# Designing a minibinder for an oxidoreductase molybdopterin binding domain

The target is an oxidoreductase molybdopterin binding domain-containing protein from Betaproteobacteria.

Target sequence: MPGGSMTITLTAGAIALALDPDLLWDDEFAWAATEQSFTRGLTGKPIIQAALRQAGRPITLRNEDDSSAWMTRADMAQLQAWADTPDLRLTLTLRGTAYLVVFRHHDGGPFEARPLVHYADPVPADWVLATLRFMTVTE

Starting binder sequence: PSDEEIFFEYVRLFLKEVKKLKKEGKLNPPKAMKAFAKYWLKLKEKINKEERQKYFKEMFKILKKVMEEIEKEENQ

Modelled complex:
Amino acid sequence: MPGGSMTITLTAGAIALALDPDLLWDDEFAWAATEQSFTRGLTGKPIIQAALRQAGRPITLRNEDDSSAWMTRADMAQLQAWADTPDLRLTLTLRGTAYLVVFRHHDGGPFEARPLVHYADPVPADWVLATLRFMTVTE
Amino acid sequence: PSDEEIFFEYVRLFLKEVKKLKKEGKLNPPKAMKAFAKYWLKLKEKINKEERQKYFKEMFKILKKVMEEIEKEENQ
């Protein structure tokens, strides 16, 4: 059998973060490029206008469940540093496709995480369960 | 061997490492977590994917008992 899953990576500048390939793309099929508006005229006839969206596709990555695809506290510290940087573009390589992305600050925030197990003195290598929220951009 | 037999073997290995860390005076929550992750990440690849959540919950309960014992001893 061919070995290895395709790597998920997130890159900004000289820093690359390797993400677990088992992360679930939660909204992979929850978006289409067509934007549509709909109203009814006075006779009840549908009035439909449509255009192509240029970007802004959401990409939400998360653990499917608590048994796999953990991230570390160190990973979250790097993600925090990136998210604290205004206007930062990142390259998300996902299943062989590179997406230019930003964090979504408006839609529940850029990420959320909780420790796999809570205790008073966590270390950077400790595991967390996380949801990461991005959207595509053109530039 | 069956998934259940594999599971019990990895639980035994995890608890053996916890006992060793305790004997050496090195047992703390981060080291217990590291030991758990080491054996779980190997175990999950050896059992049916459909059974992973079931066995994870059982092994995780064991980890939480280990964590509770560490806290109890630190408070005494």
């Amino acid at each position: 059998m061919p070995g290895g899953s395709m790597t998920i990576t997130l890159t900004a500048g000289a820093i690359a973060l390797a993400l677990d390939p088992d992360l679930l793309w939660d909204d992979e099929f929850a978006w289409a490029a067509t934007e549509q508006s709909f109203t009814r005229g006075l006779t009840g006839k549908p009035i439909i206008q449509a255009a192509l969206r240029q970007a802004g596709r959401p990409i939400t990555l998360r653990n499917e469940d608590d048994s796999s695809a953990w991230m570390t506290r160190a990973d979250m510290a790097q993600l925090q540093a990136w998210a604290d940087t205004p206007d930062l573009r990142l390259t998300l390589t996902l299943r062989g496709t590179a997406y230019l992305v930003v964090f979504r600050h408006h839609d529940g925030g850029p990420f959320e995480a909780r420790p796999l197990v809570h205790y008073a003195d966590p270390v950077p290598a400790d595991w967390v369960l996380a949801t990461l929220r991005f959207m595509t951009v053109t530039e | 061997p069956s998934d259940e037999e594999i599971f019990f073997e990895y639980v035994r290995l995890f608890l053996k490492e916890v006992k060793k860390l305790k004997k050496e005076g090195k047992l703390n929550p981060p080291k217990a977590m590291k030991a758990f992750a080491k054996y779980w990440l190997k175990l999950k690849e050896k059992i049916n994917k459909e059974e992973r959540q079931k066995y994870f919950k059982e092994m995780f309960k064991i980890l939480k008992k280990v964590m509770e014992e560490i806290e109890k001893e630190e408070n005494q």

All structures here are computer models, and every outcome is a prediction from assessing their interfaces, not a measurement.

## Variant 1

Problem: What happens when F56Y and F60N are made in the binder's third helix?

Solution: The variant scores level with the starting design, which is kept. Tyr56 lies against the target's Asp66, Ser67 and Trp70 just as Phe56 does. Asn60 trades nonpolar contact with target Leu116 and Val117 for a hydrogen bond to the Leu116 backbone, while binder Leu63 and Lys64 pick up Val117, perhaps compensating.

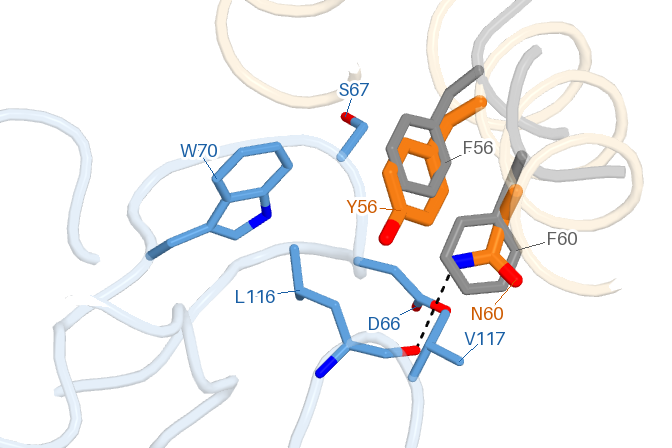
F56Y and F60N by target Asp66, Ser67, Trp70, Leu116 and Val117, with old side chains gray, new ones orange and target residues blue. In every panel, a dashed line is a polar contact in that particular model; some don't hold up in repeat predictions, and the text doesn't count them.

## Variant 2

Problem: How do M33L and A37P, in the second helix, affect the design?

Solution: The pair scores about the same and is not adopted. Leu33 keeps methionine's contacts with target Val117 and Trp127, exchanges Leu116 for Asp126, and forms a backbone hydrogen bond to Trp127. Pro37 reaches Trp70 as well as Trp127. Binder Phe36 gains Trp70, but Leu41 and Lys44 lose their contacts, so the changes may cancel.

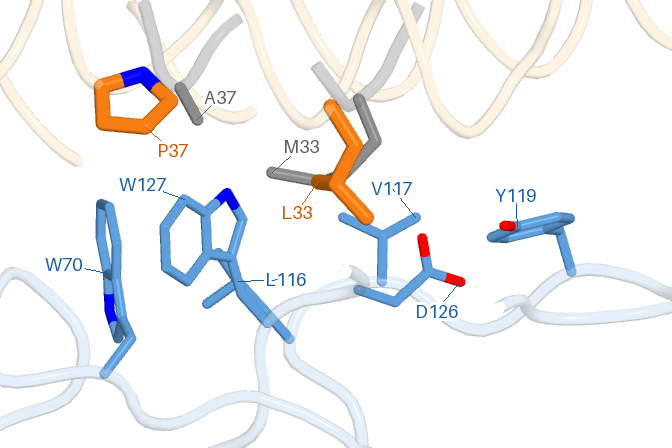
M33L and A37P near target Trp70, Val117, Asp126 and Trp127.

## Variant 3

Problem: What comes of F36Y with L41E, both in the second helix?

Solution: This variant scores below the starting design. Tyr36, like Phe36, only grazes the target's Trp70. Glu41 gives up leucine's contact with that ring, and binder Lys44 leaves target Ser68. A carboxylate is probably a poor replacement for a nonpolar neighbor of tryptophan, though the tyrosine may contribute too.

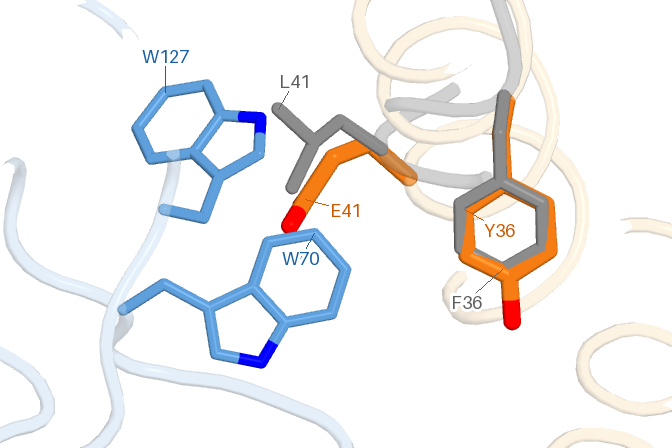
L41E and F36Y with target Trp70 and Trp127.

## Variant 4

Problem: How does the third helix respond to R52K and F56I?

Solution: The result scores far below the starting design, and the model cannot place the binder reliably. Arg52 only brushes target Ser67, whereas Phe56 covers Asp66, Ser67 and Trp70. Replacing that broad ring with a branched side chain is the likelier cause, but no dependable new contacts exist to confirm it.

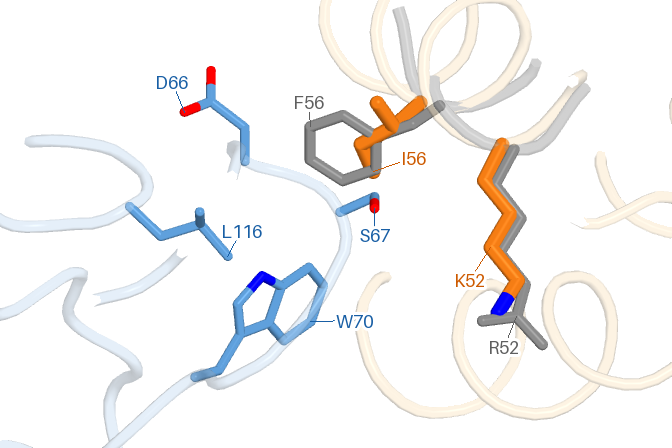
F56I and R52K with target Asp66, Ser67, Trp70 and Leu116.

## Variant 5

Problem: What do M33K and K44H do in the second helix?

Solution: They score far below the starting design, leaving the binding arrangement uncertain. Met33 ordinarily nestles among the target's Leu116, Val117 and Trp127, and Lys44 rests against Ser68. Lysine at 33 would bring a charge into a hydrophobic patch, a plausible penalty that cannot be separated from the histidine's effect.

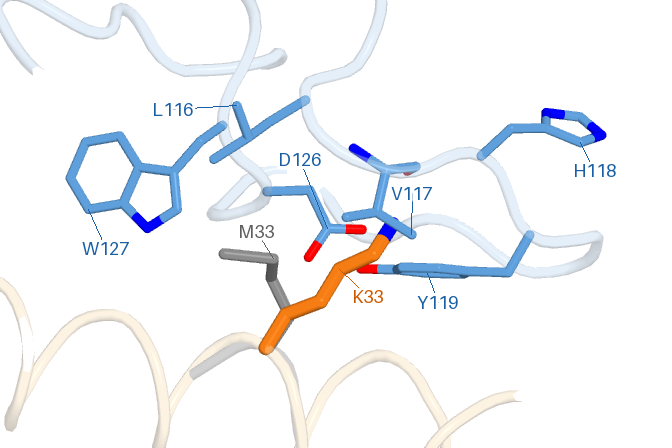
M33K, laid onto the earlier design's pose, near target Leu116, Val117 and Trp127.

## Variant 6

Problem: How does the binder fare with M33R and A37L?

Solution: It again scores far below the starting design, with no trustworthy placement on the target. Both original residues touch target Trp127. Arginine may disturb the nonpolar contacts of Met33, and leucine may crowd the space that Ala37 occupies.

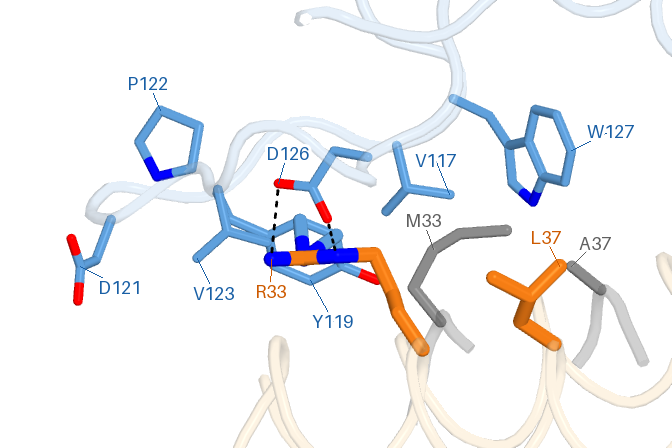
M33R and A37L near target Val117, Tyr119, Asp126 and Trp127.

## Variant 7

Problem: What follows from replacing two third-helix phenylalanines through F56K and F60V?

Solution: The variant scores far below the starting design. The binder shifts, and Val60 meets target Ser67 and Trp70 instead of Leu116 and Val117. Lys56 still touches Ser67 and Trp70 and hydrogen-bonds to the Ser67 backbone, but binder Trp40 loses its own bond there. New contacts from binder Met33 and Phe36 apparently cannot make up for the rearrangement.

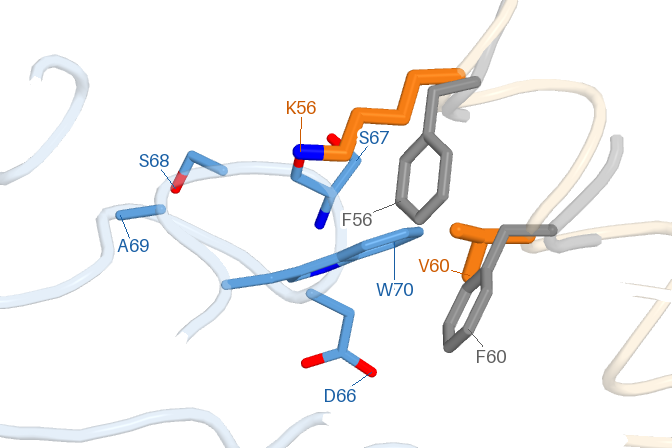
F56K and F60V near target Asp66, Ser67 and Trp70, with the old binder laid onto the new pose.

## Variant 8

Problem: What is the effect of L41A in the second helix and L63K in the third?

Solution: Together they score far below the starting design, and no convincing complex emerges. Leu41 normally leans on target Trp70, while Leu63 only skims Val117. Alanine removes nonpolar surface and lysine adds charge beside a hydrophobic residue; either could also unsettle the binder's own fold.

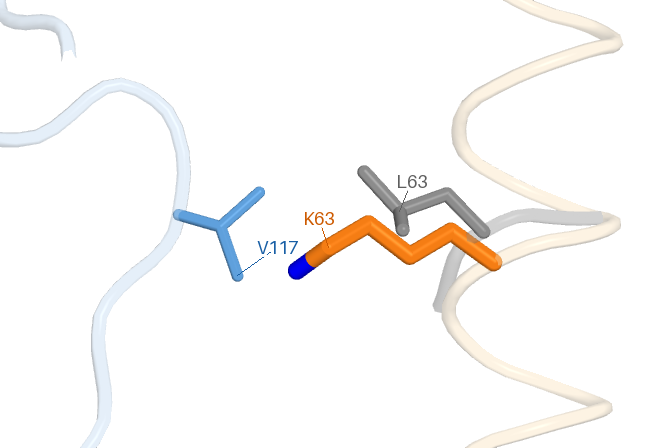
L63K, laid onto the earlier design's pose, beside target Val117.

## Variant 9

Problem: Where do P30S in the second helix and F60L in the third take the design?

Solution: This variant scores above the starting design and becomes the best design so far. Ser30 exchanges proline's contacts with target Tyr119 and Val123 for a hydrogen bond to Asp126, a natural partner for a hydroxyl. Leu60 retains only a light touch on Val117. Binder Met33 moves from Leu116 and Trp127 to Tyr119 and Asp126, and Ala37 gains Trp70. The new bond or the repacking could explain the gain; both substitutions carry forward.

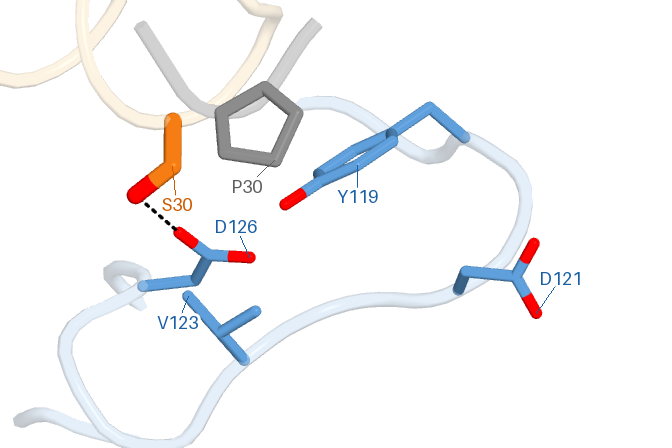
P30S near target Tyr119, Val123 and Asp126.

## Variant 10

Problem: What happens on adding P29V and F36L to the second helix?

Solution: The variant scores far below the best design so far. Val29 preserves proline's contact with target Tyr119, Leu36 loses phenylalanine's slight touches on Trp70 and Leu116, and binder Phe56 gains Leu116. These small changes do not explain so large a drop.

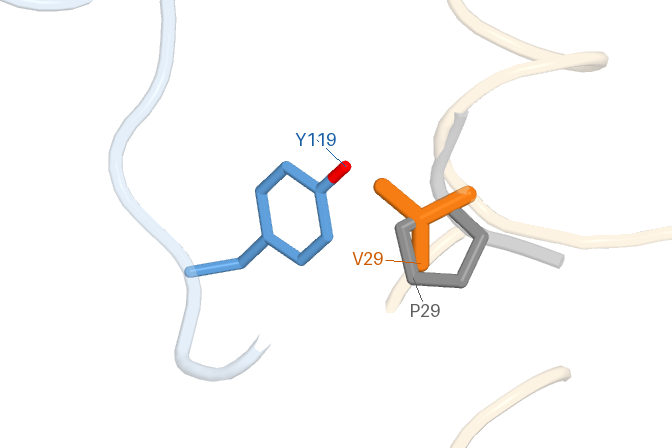
P29V beside target Tyr119.

## Variant 11

Problem: How do K34Q in the second helix and M67I in the third compare?

Solution: They score above the best design so far, and both join P30S and F60L. Gln34 brushes target Ala125, where lysine has no lasting contact. Ile67 keeps methionine's partners, Val117 and Tyr119. Nearby, binder Leu63 settles against Val117, and Glu71 meets Tyr119 and hydrogen-bonds to the Ala120 backbone. The third helix seems better seated along this loop, though neither substitution can be credited alone.

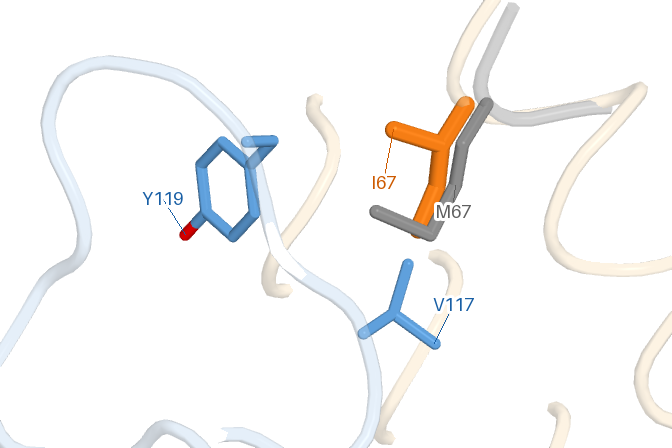
M67I beside target Val117 and Tyr119.

## Variant 12

Problem: What results from N28T, in a binder loop, and Q53L, in the third helix?

Solution: The pair scores on a par with the best design so far and is left out. Neither Asn28 nor Thr28 engages the target. Leu53 still touches target Asp65 but cannot make glutamine's hydrogen bonds to Asp65 and Asp66, suggesting that those bonds are dispensable.

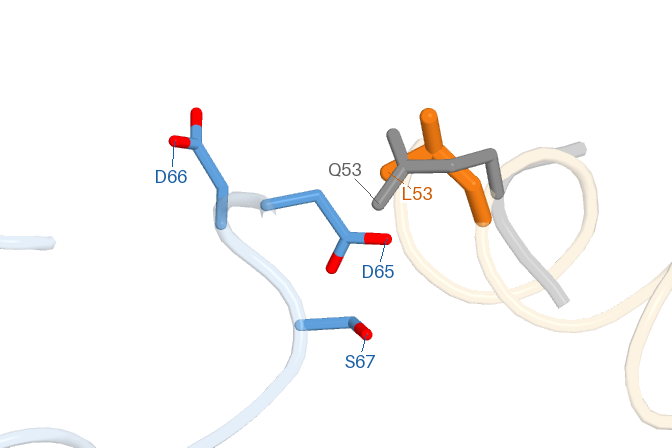
Q53L near target Asp65, Asp66 and Ser67.

## Variant 13

Problem: What do the neighboring substitutions F56H and K57L bring?

Solution: This variant scores far below the best design so far. His56 keeps target Asp66 and Ser67 but loses Trp70, and Leu57 forfeits lysine's salt bridge with Asp66. Binder Ala37 also leaves Trp70, and Gln53 loses its hydrogen bonds. Reduced cover of the tryptophan and the missing charge pair probably outweigh a new contact between binder Leu60 and target Leu116.

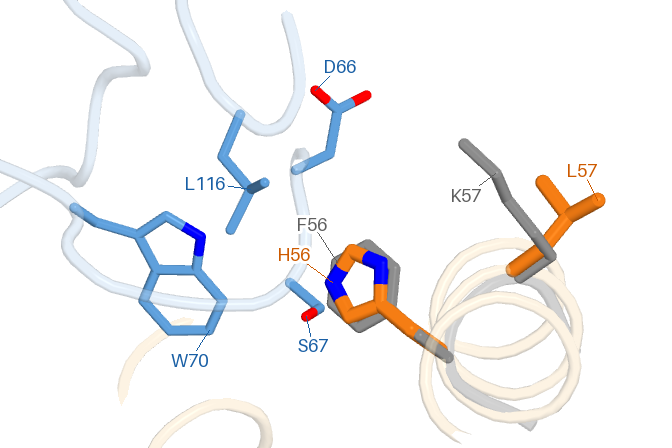
F56H and K57L near target Asp66, Ser67 and Trp70.

## Variant 14

Problem: How does the second helix take S30R and W40N?

Solution: The result scores far below the best design so far. Arg30 replaces serine's hydrogen bond with salt bridges to target Asp121 and Asp126, a bond to the Asp121 backbone, and contact with Tyr119 and Val123. Asn40, however, hardly reaches Ser67 and Trp70, losing tryptophan's packing and its bond to the Ser67 backbone. Binder Met33 also changes partners. Losing the large ring plausibly costs more than arginine offers.

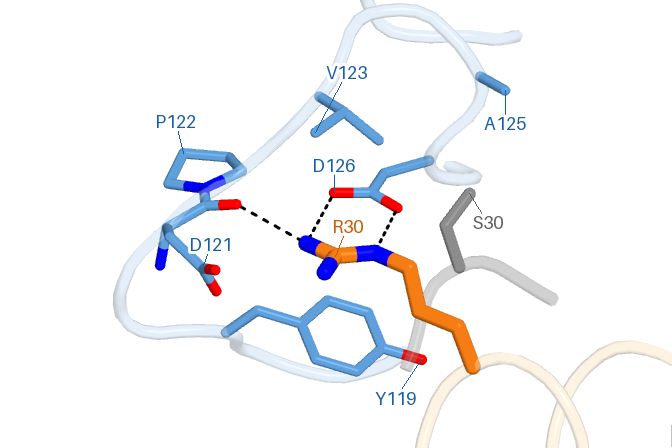
S30R near target Tyr119, Asp121, Val123 and Asp126.

## Variant 15

Problem: What is the outcome of M33D with F36G?

Solution: They score far below the best design so far. Asp33 hydrogen-bonds to target Tyr119, but abandons methionine's contact with Val117 and puts a negative charge near Asp126. Gly36 has no side chain to replace Phe36, which in the best design so far rests on Trp70. Repulsion, lost packing and glycine's tendency to loosen helices may all contribute.

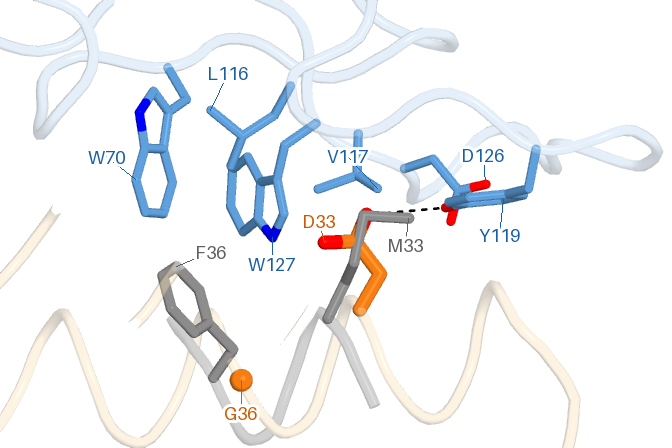
M33D and F36G near target Trp70, Val117, Tyr119 and Asp126.

## Variant 16

Problem: How does M33K fare when paired with L63I?

Solution: The combination scores far below the best design so far. Lys33 touches target Tyr119 and hydrogen-bonds to the Val117 backbone, but forms no salt bridge with Asp126. Ile63 only grazes Val117, which leucine contacts well. Binder Ser30, Phe36 and Lys64 lose their contacts too. As with the other charged residues at 33, lost nonpolar packing is a likely factor.

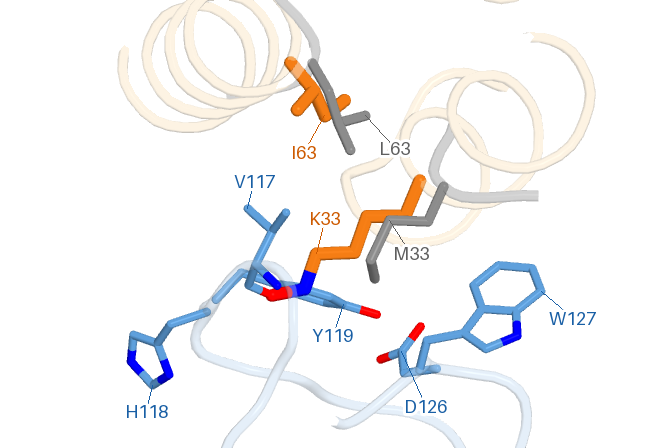
M33K and L63I near target Val117, Tyr119 and Asp126.

## Variant 17

Problem: What changes with L41M and K44E in the second helix?

Solution: The variant scores below the best design so far. Met41 does not hold leucine's contact with target Trp70, and Glu44, like lysine, just brushes Ser67 and Ser68. Binder Gln53 gains a hydrogen bond to Ser67. Flexible methionine may fit the ring less well, or the charge reversal may be unfavorable near this acidic loop.

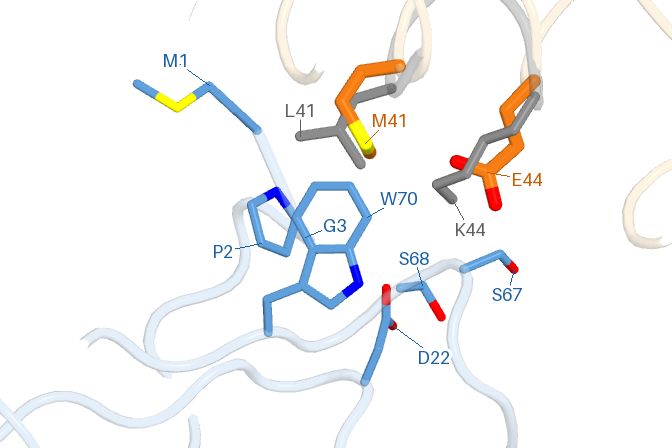
L41M and K44E near target Ser67, Ser68 and Trp70.

## What the target wants from a binder

The best design overall is variant 11, carrying P30S, K34Q, F60L and M67I. It scores far above the starting design, and its interface is modelled with confidence.

Final binder sequence: PSDEEIFFEYVRLFLKEVKKLKKEGKLNPSKAMQAFAKYWLKLKEKINKEERQKYFKEMLKILKKVIEEIEKEENQ

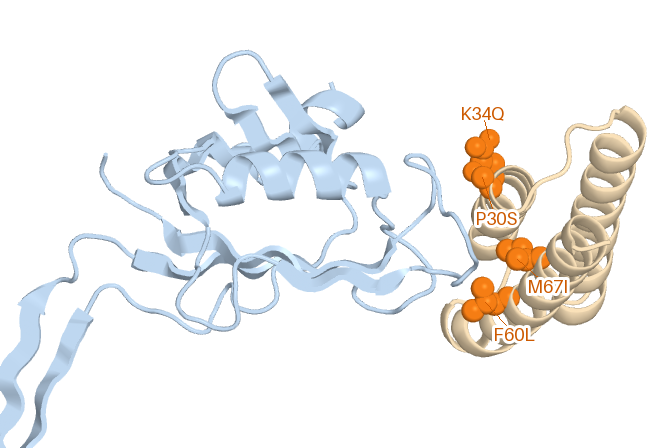
The whole final complex, with the target pale blue, the binder pale orange and the side chains that differ from the start as orange spheres.

Because substitutions come in pairs, each positional preference is an inference. Around the target's Ser67 and Trp70, the predictions favor large aromatic residues on the binder: Trp40, Phe36, and phenylalanine or tyrosine at 56. A compact residue at 37 and leucine at 41 complete this patch. Binder Lys57 pairs with target Asp66, while the hydrogen bonds of Gln53 appear optional.

Along the target's Val117 and Tyr119, the predictions favor nonpolar binder side chains: methionine or leucine at 33, with Pro29, Leu63 and Ile67. Position 60 need not be aromatic. At the edges, binder Ser30 hydrogen-bonds to target Asp126, and binder Glu71 to the backbone of target Ala120.

The changes to avoid, by these predictions, are a charge at binder position 33, smaller side chains at 36, 40 or 56, and replacement of Leu41. Added hydrogen bonds and salt bridges do not rescue the variants that give up this packing.